Substitutions in a minibinder against an Escherichia coli usher protein

A phenylalanine on a beta strand lay at the heart of the site on this target, a fimbria/pilus outer membrane usher protein from Escherichia coli. Around it were other nonpolar side chains, aromatic loops and scattered charges. All structures and outcomes here came from computation, not from an assay.

Target sequence, possibly a single domain: INDTFAIAKMDNYIAGVRITSQAGPVWTDFRGNAVIPSIQPWRTSGVEIDTASLPKNVDIGNGTEMIKQGRGAVGKVGFSAITQRRALLNITLSDGKKLPRGVAIEDSEGNYLTTSVDDGVVFLNNIKPDMVLDIKDEQQSCRIHLTFPEDAPKDVFYETATGECQ

Starting binder, 87 residues: GEEFERELREMEREMREFEREMEEFYRSGRFRRFVRNGEELSEEELRLFFLFNQLQRMFHDFKKGGVGYRFALFFVRRFRRLLRRLQ

This is the structural model for those sequences.
Amino acid sequence: INDTFAIAKMDNYIAGVRITSQAGPVWTDFRGNAVIPSIQPWRTSGVEIDTASLPKNVDIGNGTEMIKQGRGAVGKVGFSAITQRRALLNITLSDGKKLPRGVAIEDSEGNYLTTSVDDGVVFLNNIKPDMVLDIKDEQQSCRIHLTFPEDAPKDVFYETATGECQ
Amino acid sequence: GEEFERELREMEREMREFEREMEEFYRSGRFRRFVRNGEELSEEELRLFFLFNQLQRMFHDFKKGGVGYRFALFFVRRFRRLLRRLQ
């Protein structure tokens, strides 16, 4: 580590992420930190996430940040990241028909969650092990109960579930 | 305030544009084959749909004053980047 170095931090304790700069690659530790061993003082240096190294359940905002530091300073750069537990749902109505397109789906508190796509297909972020979904459309008013494993699968892009709106 | 009203108008415009772009994608033959025939979407295409769901949730929260403009832009920028690669 030289007199002018940087610390890169991934939000949400995301480890094993490859971060590149002029000093070569480094990887985040269990706290999401990586030490970039040298940066050029008084020059703008690019720091970039290798997106191929991200877990499949992680989305990032900006994959490149710039650092400019004086000699002897410690640079800091942060990358916004979100861990997502995603589900692809296939929803049927009580009469056996598929949920139509464009139906708003809410949680039990009335917060908007998602809108149905077509033929009963629904994309949902931030799922929980036990979920209750409400539909309060003029043509249908019903409730969907979904269960997912208590522990989210590691490095999985999405899970699937079927449900009936009753 | 005047600044929030300007930010709201900009975000409404962005969301309408995204909705039109997503409608074009829904009409594409690839999405129809996924829905009707079970053909798999690519990981990038799936990310687009999940990201659009996040934009919809963020927009509803933004209208209620629950999230700030800078946080909302985080998802808008990522969505536009991905959509450009798929078109």

The binder's third helix crossed that phenylalanine, target Phe123, and ran from target Phe157 and Tyr158 to Tyr112. Helices 1 and 2 met the target around Val117, and helix 4 lay near target Ile60 and Ile82. Each variant was built on and compared with the template, meaning the best design so far. All substitutions were in the binder.

The first variant combined V35I and E44D. Val35, in helix 2, touched target Asp119, while Glu44, in helix 3, had no lasting contact. In the computational screen, the pair was predicted to strengthen binding, and it became the template. Ile35 kept Asp119 and also reached target Val121, whereas Asp44 remained unengaged. The extra carbon may have filled a small nonpolar gap, although the substitutions were not separated.

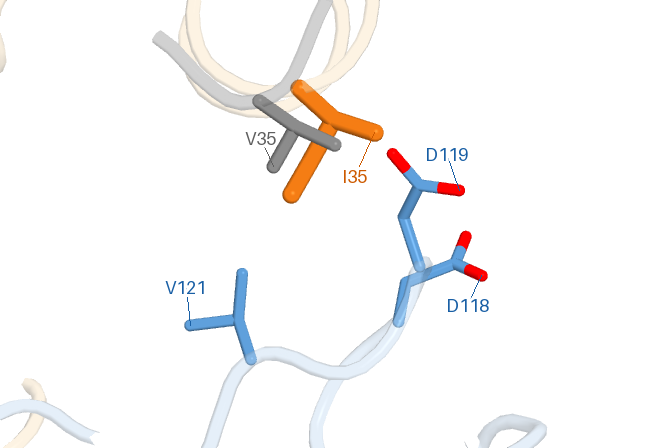
V35I beside target Asp118, Asp119 and Val121, with the old side chain gray, the new one orange and target residues blue. Dashes in these pictures mark polar contacts in a single prediction; the description keeps to bonds found in a majority of the models.

F49M and F75M replaced two aromatic rings: Phe49 in helix 3 lay against target Val117 and Phe123, and Phe75 in helix 4 against target Ile82. The predicted outcome, relative to the template, was a loss. Met49 held only Phe123, and Met75 had no steady partner. Flexible methionines may have fitted less snugly, but either substitution could have been responsible.

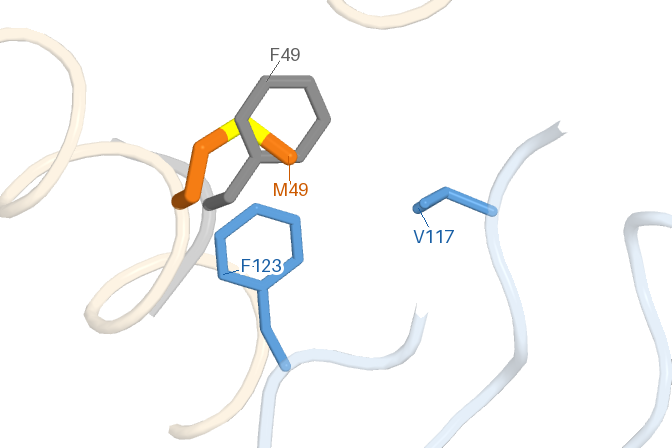
F49M with target Val117 and Phe123.

F31L was paired with L46N. Phe31 in helix 2 covered target Val117 and Asp118, and Leu46 in helix 3 touched target Phe123 and Tyr158. Modelling suggested much poorer binding. Leu31 exchanged Asp118 for Phe123, while Asn46 left Phe123 and sat by Phe157 and Tyr158. An amide among aromatic rings gives up water with little in return, a possible source of the penalty.

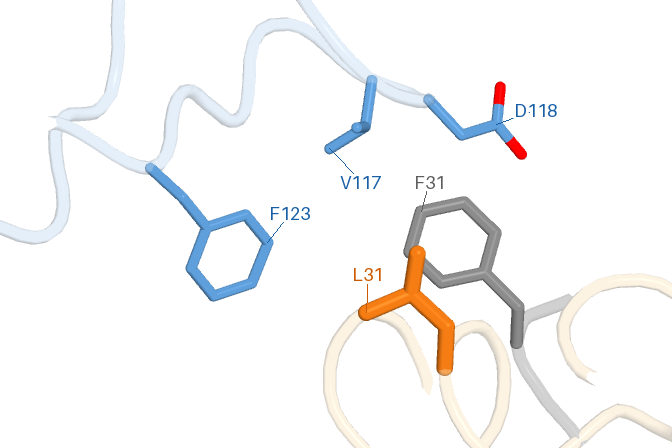
F31L with target Val117, Asp118 and Phe123.

L46K altered the same leucine, together with R78M in helix 4. Arg78 formed a salt bridge with target Asp59, hydrogen-bonded to the backbone of target Ile60, and touched Ile60 and Gly61. With both in place, the binder was expected to bind far worse. Lys46 lost Phe123 and brought a charge beside Phe157 and Tyr158, while Met78 stayed near Asp59 and Ile60 without either polar bond. Both changes could have been costly.

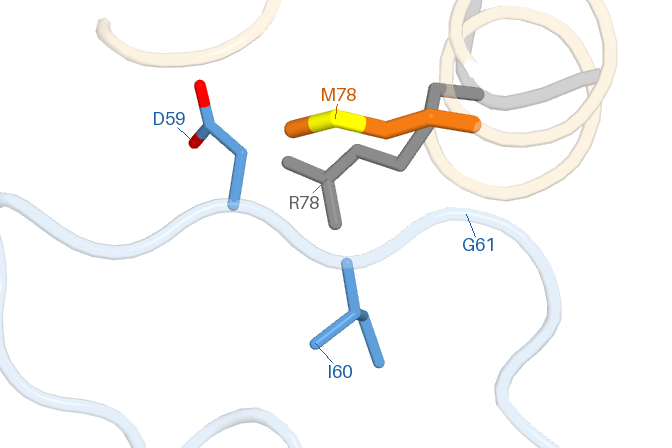
R78M with target Asp59, Ile60 and Gly61.

E23P and L46Q changed Glu23, which formed a salt bridge from helix 1 to target Arg101, and again the leucine beside target Phe123 and Tyr158. This variant was predicted to bind much more weakly than the template. It could not be placed reliably on the target, so its contacts were unknown. Proline disrupts helical hydrogen bonding and glutamine is polar, so either might have unsettled the complex.

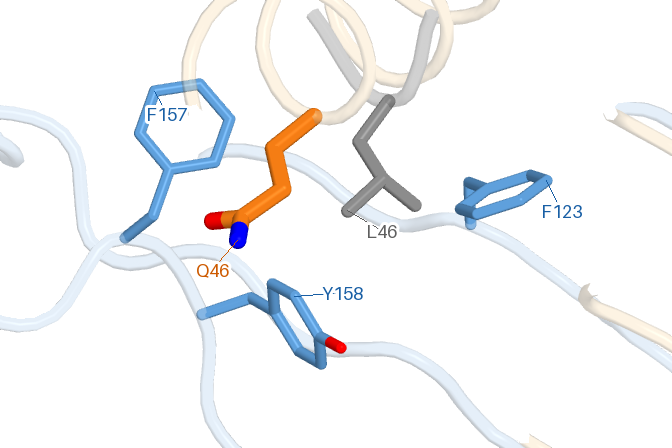
L46Q with target Phe123, Phe157 and Tyr158.

Y26W was made alone, at a helix 1 tyrosine resting against target Arg101 and Val117. If tested, it would be expected to come out far behind the template. Trp26 retained only Val117, and binder Arg78 lost its salt bridge to target Asp59. The larger ring system, which also lacks tyrosine's hydroxyl, may have suited this spot poorly.

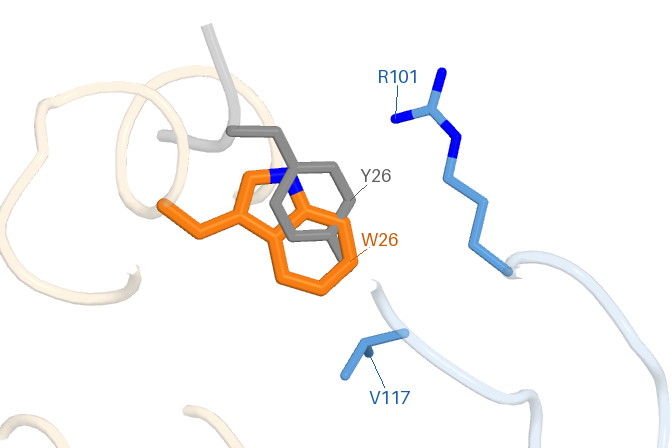
Y26W with target Arg101 and Val117.

Q54M came with F75L. Gln54 in helix 3 only grazed target Gln84 and Asn125, and Phe75 touched target Ile82. The screen predicted that the pair would greatly weaken binding. Met54 reached Ile82 and Asn125, but Leu75 made no stable contact, and binder Asn53 lost its hydrogen bonds to the backbone of target Leu113 and Asn125. Like methionine earlier, leucine seemed unable to stand in for the ring at 75.

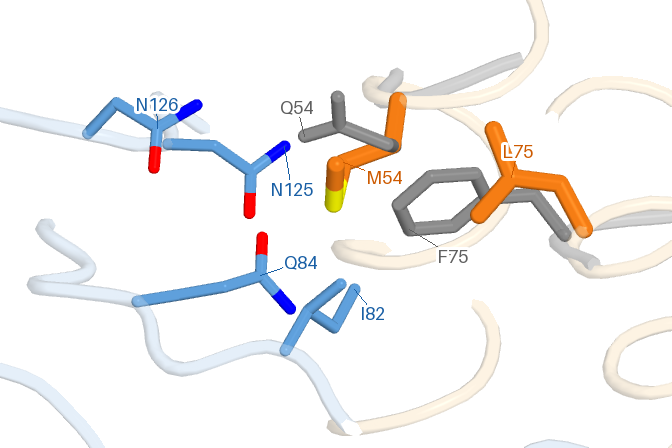
Q54M and F75L with target Ile82, Gln84, Asn125 and Asn126.

Q54E changed that lightly engaged glutamine alongside F74S, at a helix 4 ring lying over target Gly61 and Ser80. The computed result against the template was a loss. Glu54 touched target Ile82 and hydrogen-bonded to target Asn126, while Ser74 kept only Gly61. The new bond may not have repaid the surface lost with the ring.

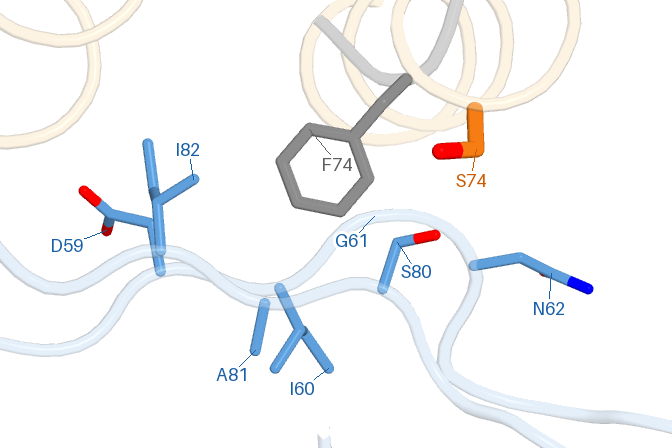
F74S with the target stretches Asp59 to Asn62 and Ser80 to Ile82.

F50I altered a ring in helix 3 surrounded by target Arg86, Ala87, Phe123, Leu124, Phe157 and Tyr158. The residue's backbone also hydrogen-bonded to target Asn125. The calculation pointed to much poorer binding. Ile50 kept only Arg86, Phe123 and Phe157, and the hydrogen bond disappeared. A shorter, branched side chain probably could not fill this pocket, nonpolar though it was.

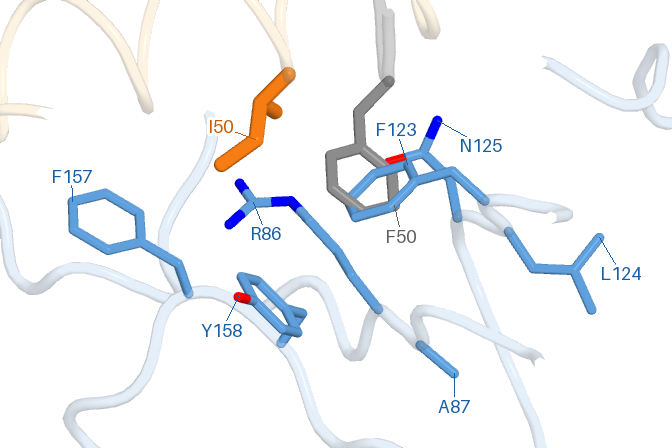
F50I with target Arg86, Ala87, Phe123, Leu124, Asn125, Phe157 and Tyr158.

Y26F removed the hydroxyl from the tyrosine beside target Arg101 and Val117, and Q54E again acidified the position skirting target Gln84 and Asn125. So changed, the binder was predicted to bind considerably worse. Phe26 lost Arg101, Glu54 hardly engaged the target, and binder Arg57 lost its hold on target Leu113 and Asn125. Tryptophan had also lost Arg101, hinting that the hydroxyl helped seat helix 1, though Q54E confounded the comparison.

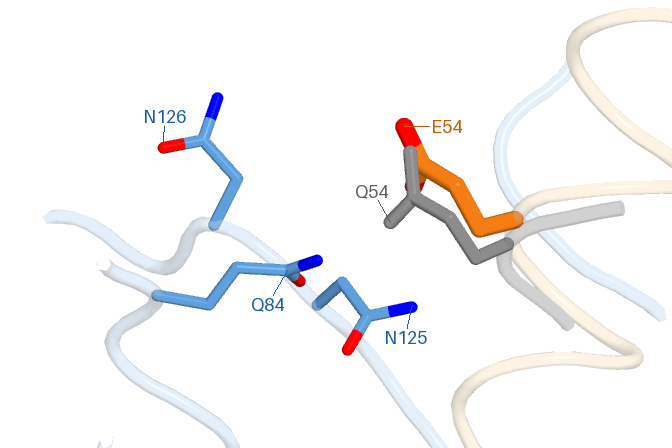
Q54E with target Gln84, Asn125 and Asn126.

F31R and K64Q replaced the ring over target Val117 and Asp118 and a helix 3 lysine that hydrogen-bonded to target Asn111. Much weaker binding than the template's was expected. Neither new residue kept a steady contact, despite the chance for arginine to pair with Asp118. Losing nonpolar cover for Val117, the hydrogen bond, or both probably explained the drop.

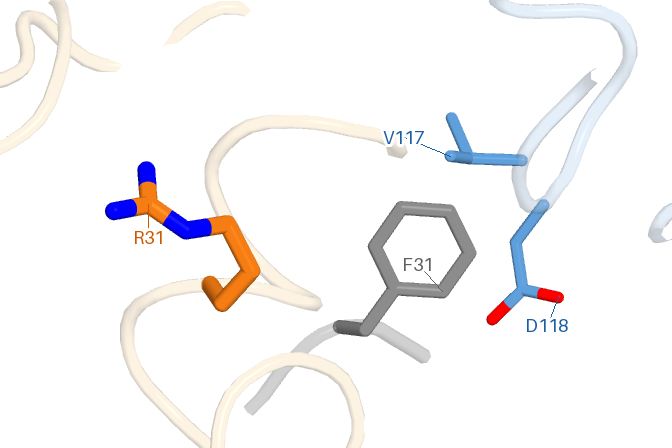
F31R with target Val117 and Asp118.

N53V and R57K lay a turn apart on helix 3. Asn53 hydrogen-bonded to target Leu113, Thr114 and Asn125, while Arg57 touched target Tyr112 and Leu113 and bonded to the Asn125 backbone. In a test, the pair would be predicted to finish ahead of the template, and it was carried forward. Val53 gave up the polar network for contact with target Phe123. Lys57 kept Tyr112 and Leu113 and bonded to the Tyr112 backbone instead. Buried hydrogen bonds must repay the cost of shedding water, so nonpolar contact may have been the better bargain, but neither substitution was isolated.

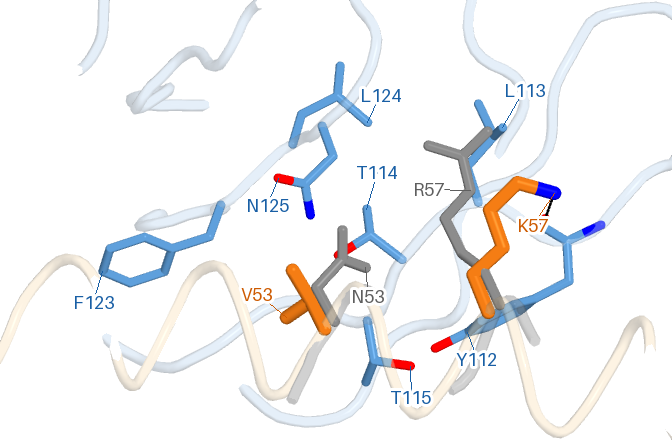
N53V and R57K with target Tyr112 to Thr115 and Phe123 to Asn125.

On this template, F50M changed the ring enclosed by target Phe123 and its neighbours, and Q54K the glutamine at the fringe of target Gln84 and Asn125. The screen predicted a large weakening of binding. The binder shifted, and Met50 kept only target Arg86, Phe123 and Phe157, as isoleucine had. Lys54 gained a salt bridge to target Asp59 while binder Arg47 lost its own. An underfilled pocket was again a likely contributor.

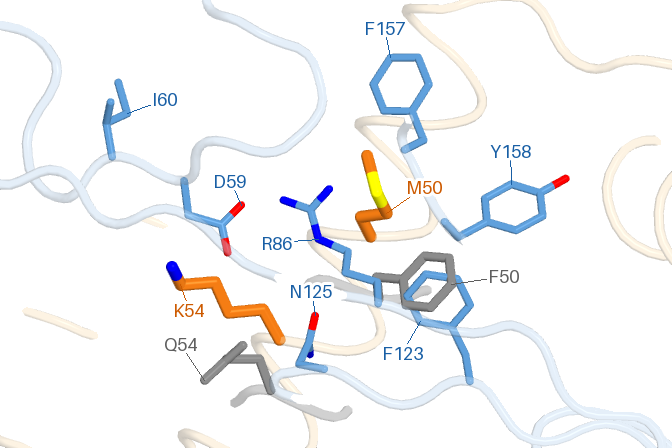
F50M and Q54K with target Asp59, Arg86, Phe123, Asn125, Phe157 and Tyr158.

L46I was combined with K57E. Leu46 now touched target Phe123, Phe157 and Tyr158, and Lys57 had its bond to the target Tyr112 backbone. The modelled outcome was a heavy loss. Ile46 reached only Tyr158, suggesting that side-chain shape mattered. Glu57 stayed beside Tyr112 and Leu113 but lost the bond, as expected of a carboxylate, which cannot donate one.

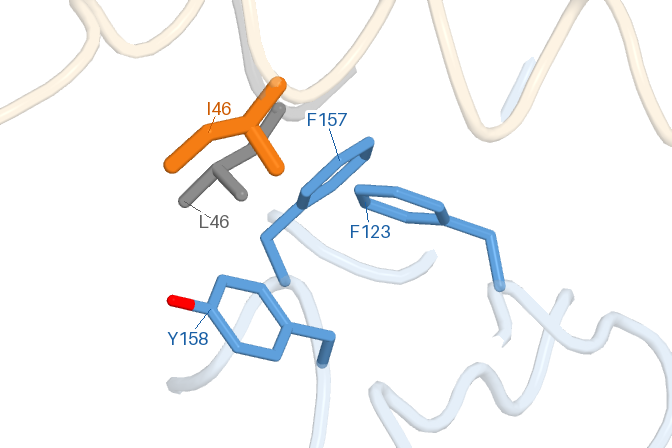
L46I with target Phe123, Phe157 and Tyr158.

L46Y and K57M revisited the leucine among the target's aromatic rings and the lysine beside target Tyr112 and Leu113. Modelling indicated far poorer binding. Tyr46 touched Phe157 and Tyr158 but not Phe123, and Met57 only brushed the target. Tyrosine may have been too bulky, and methionine could not replace lysine's hydrogen bond.

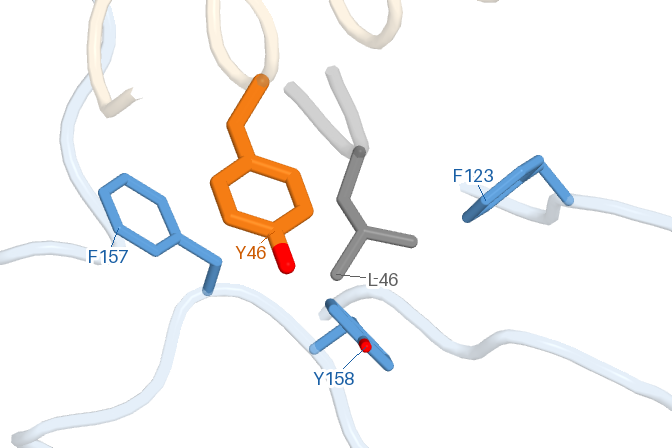
L46Y with target Phe123, Phe157 and Tyr158.

R36K exchanged a helix 2 arginine that had no persistent target contact. The binder was expected to bind about the same, and the template was retained. Lys36 was equally unengaged, so keeping the charge at a peripheral position probably changed little.

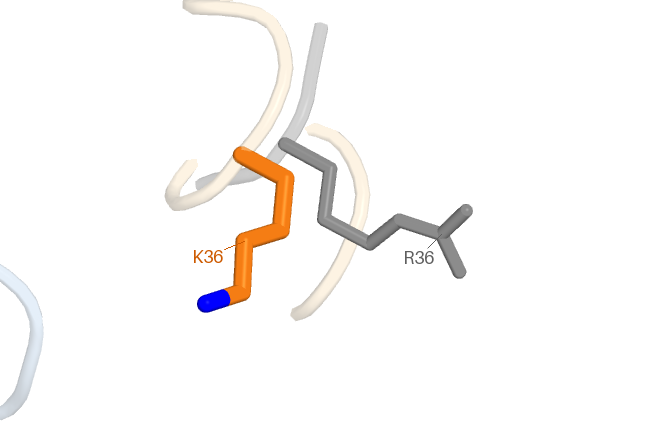
R36K, with no target residue near enough to draw.

F49I replaced the helix 3 ring lying against target Val117 and Phe123. The variant was predicted to bind more strongly and became the template. Ile49 kept only Phe123, but binder Phe34 gained target Phe123 and Tyr158, and binder Arg36 formed a salt bridge with target Asp119. The compact side chain may have let helix 2 settle closer. Methionine here had also lost Val117, so that earlier setback may have reflected its flexibility or the accompanying F75M.

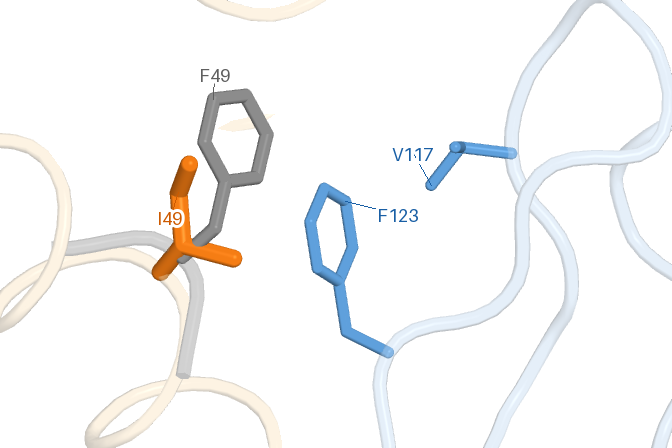
F49I with target Val117 and Phe123.

The best design carried V35I, E44D, F49I, N53V and R57K. It was predicted to bind far better than the starting binder, with a confidently modelled interface.

Final sequence: GEEFERELREMEREMREFEREMEEFYRSGRFRRFIRNGEELSEDELRLIFLFVQLQKMFHDFKKGGVGYRFALFFVRRFRRLLRRLQ

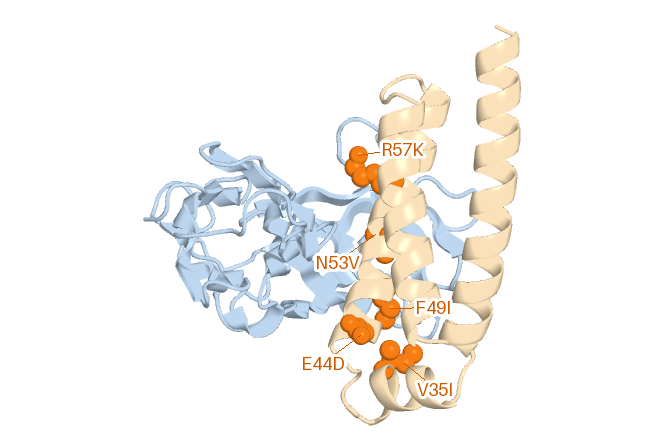
The final complex, with the target pale blue, the binder pale orange and the substituted side chains as orange spheres.

Overall, the predictions favored a closely fitted nonpolar surface around target Phe123, supplied by binder Phe31, Phe34, Ile49, Phe50 and Val53. Position 50 needed a full aromatic ring, whereas 49 preferred isoleucine. Leucine was favored at 46, beside target Phe157 and Tyr158, although every alternative came with a second substitution. Around this core, the favored arrangement had binder Tyr26 over target Val117, Ile35 reaching target Val121, a hydrogen-bond donor such as lysine at 57 by target Tyr112, and Arg47 and Arg36 paired with target Asp59 and Asp119.

The predictions argued against shrinking Phe50 or enlarging Tyr26. Less certainly, they disfavored polar or charged residues at 31 and 46, proline in helix 1, and removing the rings at 74 and 75. A new hydrogen bond or salt bridge did not rescue variants that gave up aromatic contact.